Student: A phenylalanine sits at the end of a helix on this target, close to strands rich in glutamate. The target is a DUF1292 domain-containing protein from Paenibacillaceae, and the binder is a nanobody.

The target sequence is MTFQYPQSAPKPASVLHEHFGREIELLTDDGVEQSYHIKQEFVWGDITYVALQSEAMKAEDEVEFMRVISEQDEIELESIVDEDEWEAVSEAYDDLQFVNDERP

The starting nanobody is QVQLVESGGALVQPGGSLRLSCAASGRTDGVFQVRWYRQAPGKEREWVAYILLRTGETLYEDSVKGRFTISRDDARNTVYLQMNSLKPEDTAVYYCAALESSGYRIRTYWGQGTQVTVSS

Folding the sequences together gives this model.
């Protein structure tokens, strides 16, 4: 499956913030609860992405990108396994962080 | 899997206080957060406060900070919202919600809501 760059610009979104506030917890498969700060949500093409940051990631100035699949009472976060997609999403995130204009 | 029942809503005068309860039953193992929301007539449902069940950390929406306190009783699987210095703009149906995490899925379970009316 080959990632194709969307023609539109990424747009800020607030799906997770509206449901969960500024932080979420994920229970990993090994039973560890991990808190993430929601750094940025955006829609790009027809996909919603989120940049998440744990305290450990903050120390290394890192973020994790995931796809957001939203249905009524359920949110699923899906790993971005396609390297081209991940890099594109990372670039889109960076662009949203460095805009000097007022954000909506 | 998780059932929530809110209680404690009432009619009160401005400046009064109420304590809401959110009692949880069923399988609560994966629940990591409990939230309070409210919905005023003709408005969108809005977040009010949450508590992280592992650490006890709490966070409040700005308009209720200092007036509302969320707390829990683990022995009873119950979360409370203590509402002080109530104002007419606090009039709403209040809902609790439990966030259940399983892997990378987060499911929200809602209660039926309890009515709070602040009026003379």
């Amino acid at each position: 499956m080959t990632f194709q760059y969307p023609q539109s610009a990424p747009k800020p979104a607030s799906v997770l913030h509206e449901h969960f506030g500024r932080e979420i917890e994920l229970l990993t498969d090994d039973g560890v609860e991990q808190s993430y700060h929601i750094k940025q949500e955006f829609v790009w093409g027809d996909i919603t992405y989120v940049a998440l940051q744990s305290e450990a990631m903050k120390a290394e100035d890192e973020v994790e990108f995931m796809r957001v699949i939203s249905e009524q009472d359920e949110i699923e976060l899906e790993s971005i396994v396609d390297e081209d997609e991940w890099e594109a999403v990372s670039e889109a995130y960076d662009d949203l962080q460095f805009v000097n204009d007022e954000r909506p | 899997q998780v059932q929530l029942v809110e209680s404690g809503g009432a009619l009160v005068q401005p400046g009064g206080s109420l304590r809401l309860s959110c009692a949880a039953s069923g399988r609560t193992d994966g629940v990591f957060q409990v939230r309070w929301y409210r919905q005023a007539p003709g408005k969108e449902r809005e977040w009010v406060a949450y508590i992280l069940l592992r650490t006890g950390e709490t966070l409040y929406e700005d308009s209720v900070k200092g007036r509302f306190t969320i707390s829990r009783d683990d022995a009873r699987n119950t979360v409370y919202l203590q509402m002080n210095s109530l104002k007419p703009e606090d009039t709403a149906v209040y809902y609790c919600a439990a966030l259940e995490s399983s892997g990378y899925r987060i499911r929200t379970y809602w209660g039926q809501g309890t009515q709070v009316t602040v009026s003379s």

How should I read the comparisons?

Tutor: All the structures and outcomes here come from computation, and none has been checked at the bench. Each mutant is compared with the reference, the best design up to that point. Substitutions are always in the binder, and numbering is sequential along each chain rather than by an antibody scheme.

Student: What does L to A at position 99, in CDR3, do?

Tutor: It gives a large predicted gain. The starting nanobody has no reliable placement on the target, whereas this mutant docks with A99 against that phenylalanine, target F20. The likely reason is space: a methyl group fits beside the ring where leucine would crowd it. This mutant becomes the reference.

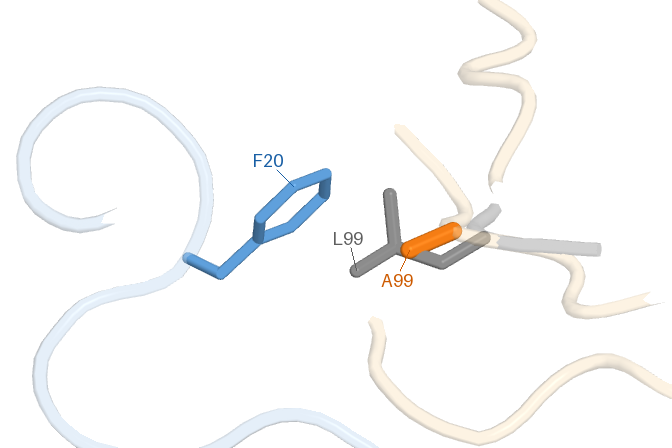
L to A at position 99 beside target F20, with the old side chain gray, the new one orange and the target blue. Only one of the repeated predictions is pictured each time, with dashes for its possible hydrogen bonds; the description keeps to bonds found in a majority of the models.

Student: What about F to Y at position 32, in CDR1, with R to W at position 54, in CDR2?

Tutor: That pair is far inferior by the score. In the reference, F32 rests on target I24 and E25, while R54 forms a salt bridge with target E25 and a hydrogen bond to target S35. The mutant has no dependable pose. Tryptophan cannot supply the charge, but either substitution could be responsible.

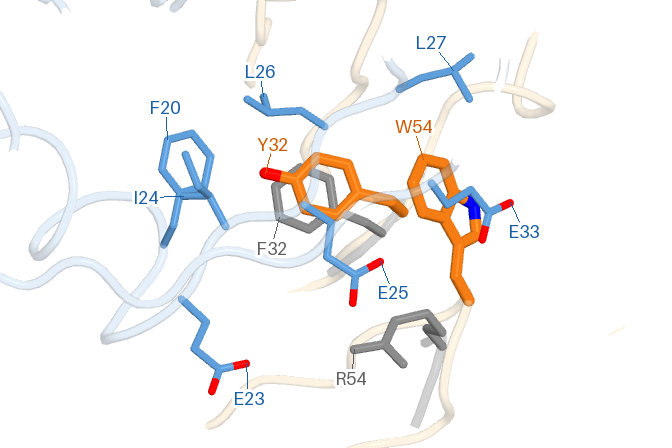
F to Y at position 32 and R to W at position 54, near target I24, E25 and E33.

Student: And F to Y at position 32 alone?

Tutor: It is predicted to be harmful, though less so than the pair. Tyrosine still lies against target I24 and E25, but binder L52 loses target E23, and binder R54 loses its bond to target S35. Perhaps accommodating the hydroxyl displaces CDR2.

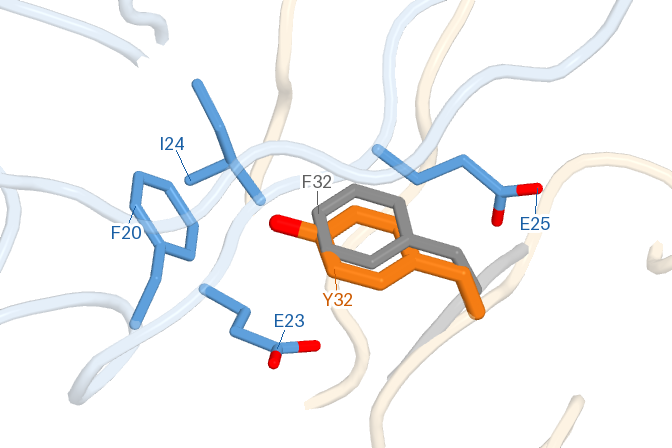
F to Y at position 32, with target F20, E23, I24 and E25.

Student: Suppose we combine F to K at position 32 with R to V at position 35.

Tutor: The predicted loss is large. Binder R35, in CDR1, normally lies against target H19 and F20 and hydrogen-bonds to their backbone. Valine's side chain cannot make those bonds, and lysine removes the ring at 32. No convincing complex remains, and the two effects cannot be separated.

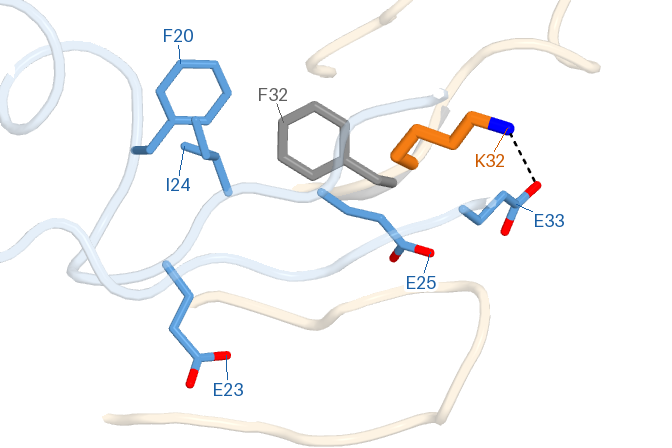
F to K at position 32, near target F20, I24 and E25.

Student: How about F to R at position 32, E to H at 57, Y to F at 104 and R to K at 107?

Tutor: Together they are predicted to be very harmful. In the reference, E57 sits near the like-charged target E23, Y104 covers target L26, M66 and L77, and R107 only grazes target D73 and E74. The mutant cannot be placed reliably. Replacing the ring at 32 with a charge is a plausible cause, but it is not isolated.

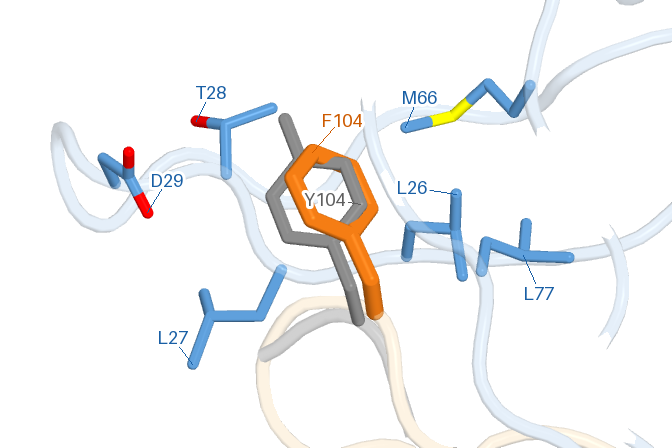
Y to F at position 104, among target L26, M66 and L77.

Student: What happens with R to H at position 54, Y to N at 104, I to L at 106 and R to K at 107?

Tutor: This mutant is inferior by the score. H54 trades the salt bridge for hydrogen bonds to target E25 and E33. N104 keeps the backbone pairing with target L77 but gives up L26 and M66. L106, like isoleucine, meets target F20, I24 and L26, and K107 stays marginal. The lost charge and reduced hydrophobic cover are the likeliest costs.

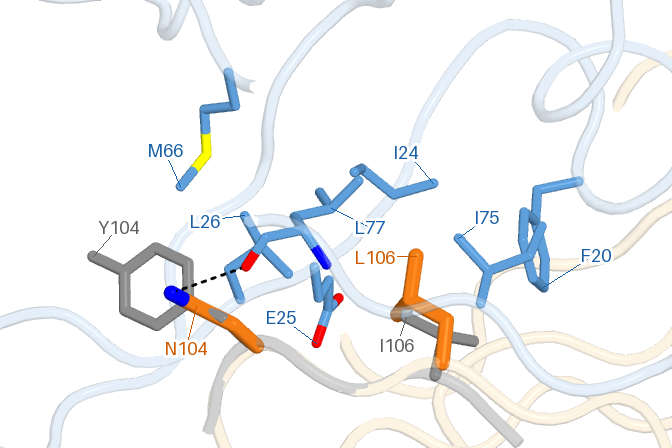
I to L at position 106 and Y to N at position 104, with target F20, I24, L26, M66 and L77.

Student: Does R to Q at position 35 matter?

Tutor: It is predicted to be harmless, with no real gain, so the reference keeps arginine. Glutamine retains the hydrogen bond to the backbone of target H19, while the bond to F20 and the packing disappear. A polar group that reaches the helix end seems sufficient.

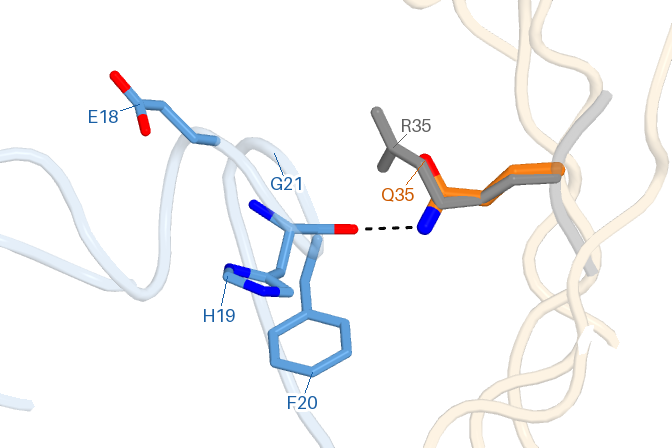
R to Q at position 35, beside target H19 and F20.

Student: Take F to Q at position 32, R to H at 54, I to F at 106 and R to K at 107.

Tutor: That is a large predicted loss, with no trustworthy pose. H54 and K107 also occur in a mutant that still docks, so suspicion falls on the other two. Glutamine removes the ring lying on target I24, and phenylalanine may be too bulky between target F20, I24 and L26.

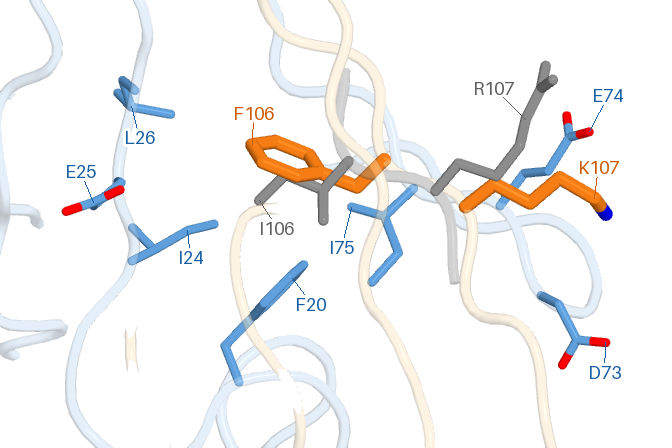
I to F at position 106 and R to K at position 107, near target F20, I24, L26, D73 and E74.

Student: And F to K at position 32, R to N at 35, R to K at 54 and R to N at 105?

Tutor: By the score it is far inferior. Binder R105 normally forms salt bridges with target E74 and E76, which neutral asparagine cannot do. The ring at 32 and the long reach at 35 go too. With the placement uncertain, no single substitution can be blamed.

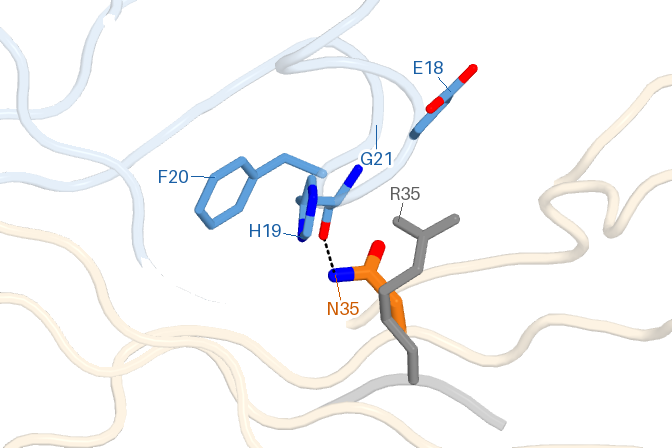
R to N at position 35, with target E18, H19, F20 and G21.

Student: What of R to L at position 35, Y to M at 50, R to K at 54 and G to I at 103?

Tutor: The set is predicted to be harmful. L35 only brushes target H19, and M50 loses tyrosine's faint contacts, although K54 pairs with target E25 and E33. I103 leans on target L27, whose backbone bond shifts from binder position 103 to Y104. Binder Y104 also leaves target L26, L52 leaves target E23, and S101 loses its bond to the backbone of target E25. The cost may therefore be spread across the loops.

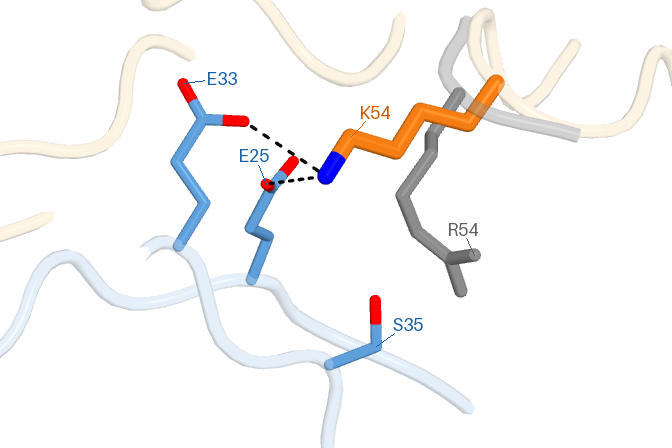
R to K at position 54, near target E25, E33 and S35.

Student: What does A to F at position 99 give?

Tutor: A large predicted loss. Phenylalanine still touches target F20, and binder R35 merely stops packing against target H19, so the contacts hardly explain the size. Since leucine also fares poorly here, crowding is the natural inference.

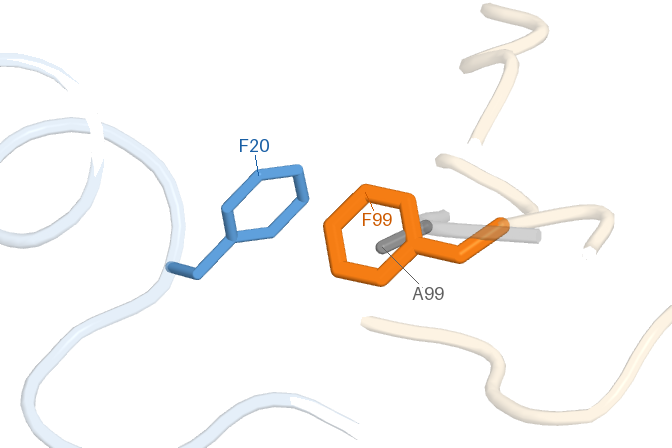
A to F at position 99, beside target F20.

Student: And I to R at position 106?

Tutor: That is predicted to be very harmful. Isoleucine nestles among target F20, I24 and L26 while its backbone pairs with target I75. Arginine would bury a charge in that hydrophobic patch, which probably explains why no credible pose emerges.

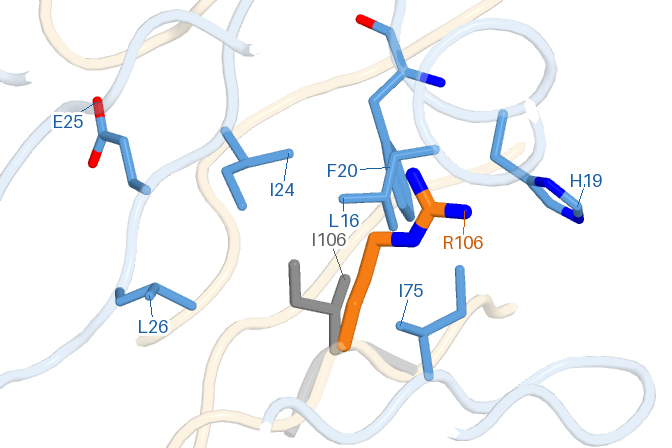
I to R at position 106, overlaid on the reference pose, with target F20, I24, L26 and I75.

Student: How does L to W at position 52 fare?

Tutor: It is about level by the score, and is not kept. Tryptophan preserves the packing against target E23 and adds a hydrogen bond to its backbone, while binder Y50 settles onto target F20. Extra contacts do not necessarily improve a design.

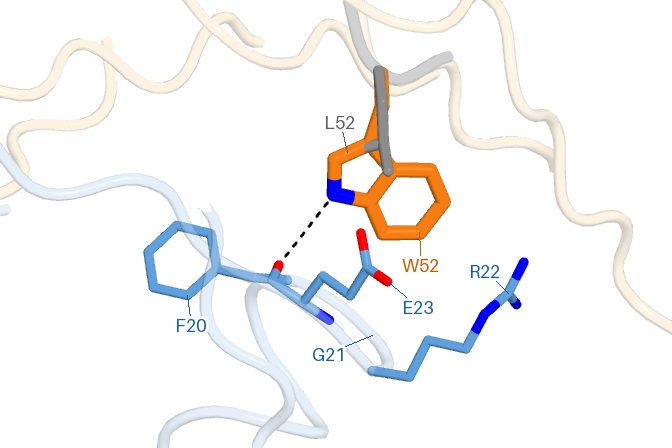
L to W at position 52, near target F20, R22 and E23.

Student: Consider L to I at position 52, R to S at 54, T to S at 55 and E to Q at 100.

Tutor: This mutant is superior by the score, and all four substitutions enter the reference. I52 stays against target E23, S54 replaces the salt bridge to target E25 with a hydrogen bond, and binder F32 now reaches target F20. Positions 55 and 100 make no lasting contact before or after. Better seating of the ring might help, as might less negative charge near an acidic target, but neither is isolated.

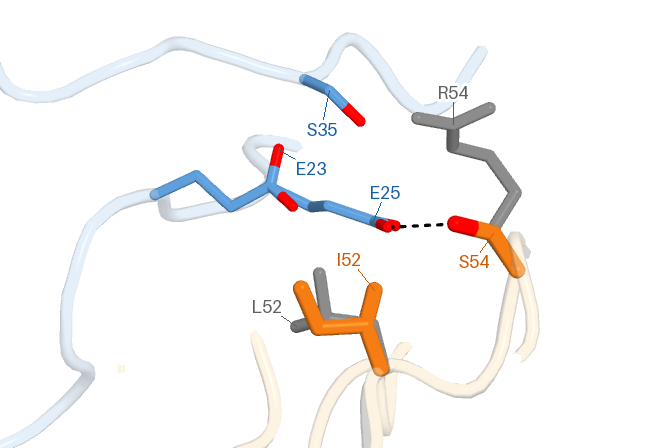
R to S at position 54 and L to I at position 52, with target E23, E25 and S35.

Student: From there, what about R to I at position 35 with Y to H at position 104?

Tutor: The result is a large predicted loss. I35 loses the bond to the backbone of target H19 and only skims the helix, and binder F32 slips off target F20. H104 keeps tyrosine's contacts and adds a bond to the backbone of target L77. That points toward position 35, though the more polar histidine may also suit its hydrophobic neighbors less well.

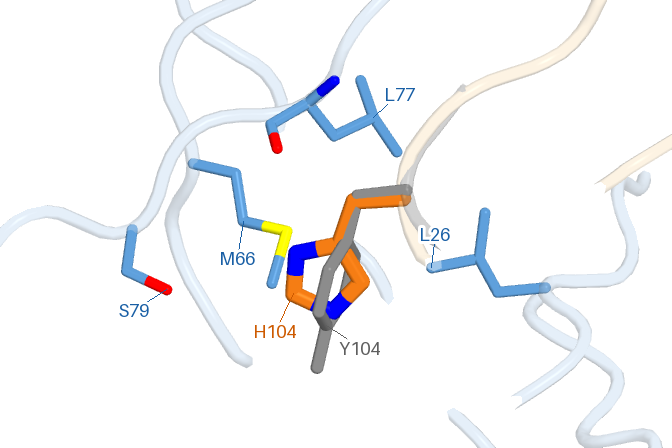
Y to H at position 104, among target L26, M66 and L77.

Student: And S to P at position 54 with G to N at position 103?

Tutor: They are far inferior by the score. Proline loses serine's hydrogen bond to target E25. N103, like glycine in this reference, makes only glancing contact, while binder Y104 gains a backbone bond to target L27 and contact with target T28. Adding proline and removing glycine both restrict the backbone, so loop strain may outweigh those additions.

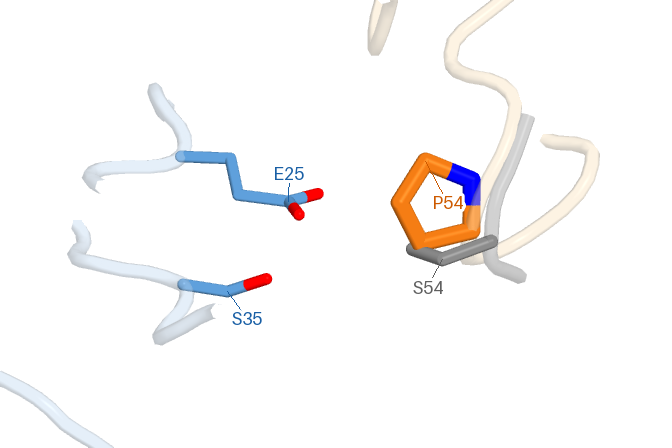
S to P at position 54, near target E25 and S35.

Student: What follows from G to D at position 56 and E to S at position 57?

Tutor: The pair is predicted to be harmless but no improvement, so the reference stands. Position 56 stays off the target. Binder E57 here has a salt bridge with target R22 but also lies near target E23. Serine gives up both attraction and repulsion, which may cancel.

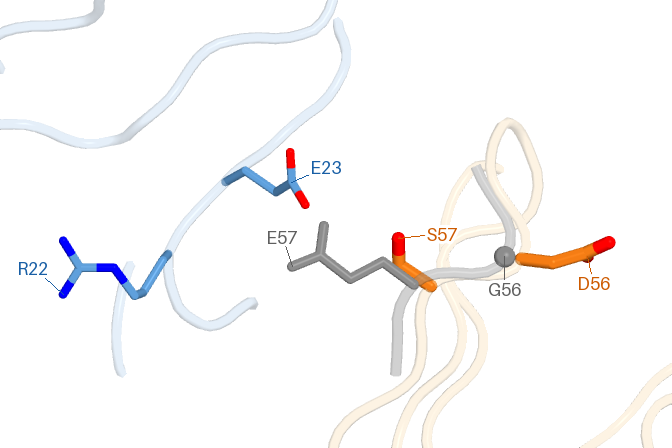
G to D at position 56 and E to S at position 57, with target R22 and E23.

Student: How about F to Y at position 32 with Q to V at position 33?

Tutor: That combination is predicted to be very harmful, leaving no reliable pose. Binder Q33 normally rests on target F20 and hydrogen-bonds to its backbone, a bond valine's side chain cannot make. Tyrosine alone is unfavorable in the earlier reference, and valine probably compounds that.

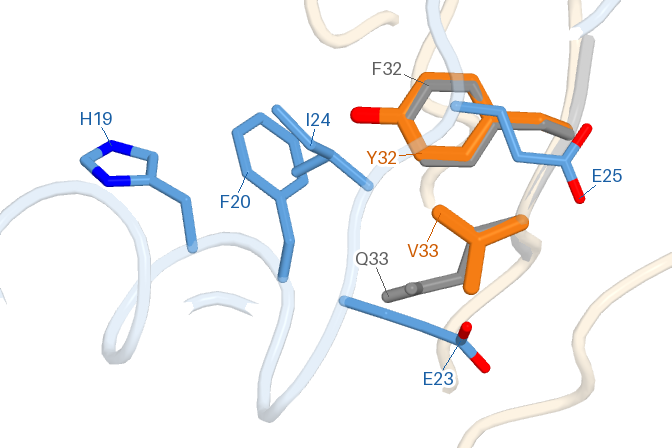
F to Y at position 32 and Q to V at position 33, overlaid on the reference pose, near target F20, I24 and E25.

Student: And F to W at position 32 with S to R at position 54?

Tutor: Together they are predicted to be helpful, and both are kept. W32 retains target F20, I24 and E25 and extends onto E23. R54 regains the salt bridge with target E25 and the bond to target S35, and binder R35 again bonds to the backbone of target F20. The broader ring and the restored charge could each contribute. Evidently there is room at 32, so size alone is unlikely to be tyrosine's problem.

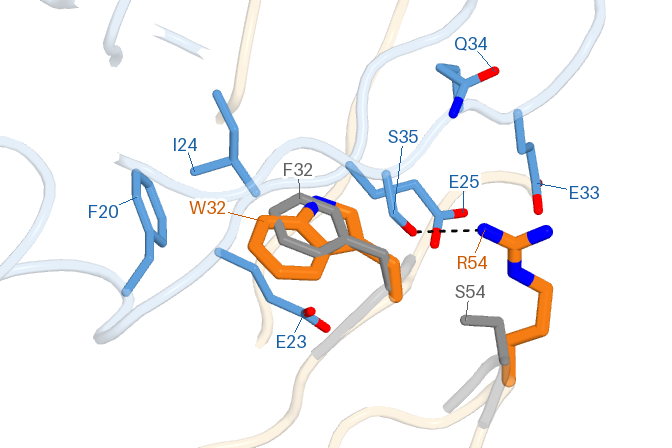
F to W at position 32 and S to R at position 54, with target F20, E23, I24, E25 and S35.

Student: Which design comes out best overall?

Tutor: That one, which is far superior to the start by the score and has a confidently modelled interface. It differs from the start by W32, I52, S55, A99 and Q100.

Its sequence is QVQLVESGGALVQPGGSLRLSCAASGRTDGVWQVRWYRQAPGKEREWVAYIILRSGETLYEDSVKGRFTISRDDARNTVYLQMNSLKPEDTAVYYCAAAQSSGYRIRTYWGQGTQVTVSS

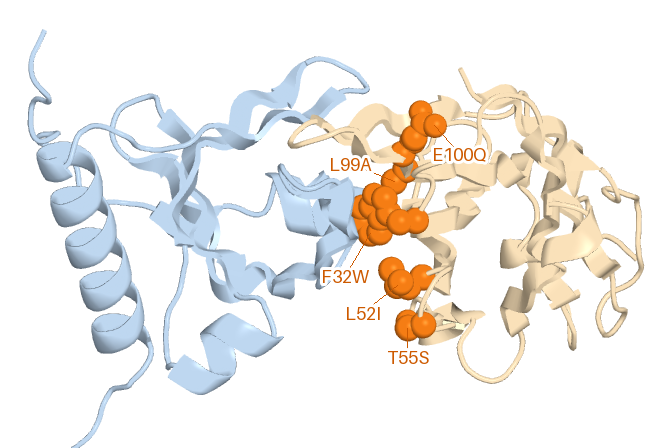
The whole final complex, target pale blue and binder pale orange, with side chains that differ from the start as orange spheres.

Student: So what does this target want from a binder?

Tutor: The predictions favor a close fit around target F20: a small residue at binder position 99, an aliphatic one at 106, and tryptophan or phenylalanine at 32. Long polar side chains at 33 and 35 reach the backbone at the helix end, with arginine or glutamine serving at 35.

Along the strands, they favor a CDR3 whose backbone pairs with target L27, I75 and L77, with binder Y104 covering target L26, M66 and L77. Binder R105 and R54 meet the target's glutamates, although a hydrogen-bonding serine at 54 also appears in a well-ranked design. Position 52 tolerates different hydrophobic side chains, and 56 and 57 look permissive.

They argue most directly against bulk at 99, arginine at 106 and tyrosine at 32. On the weaker evidence of combined substitutions, they also disfavor losing the ring at 32, putting aliphatic residues at 33 or 35, placing proline at 54 and replacing glycine at 103.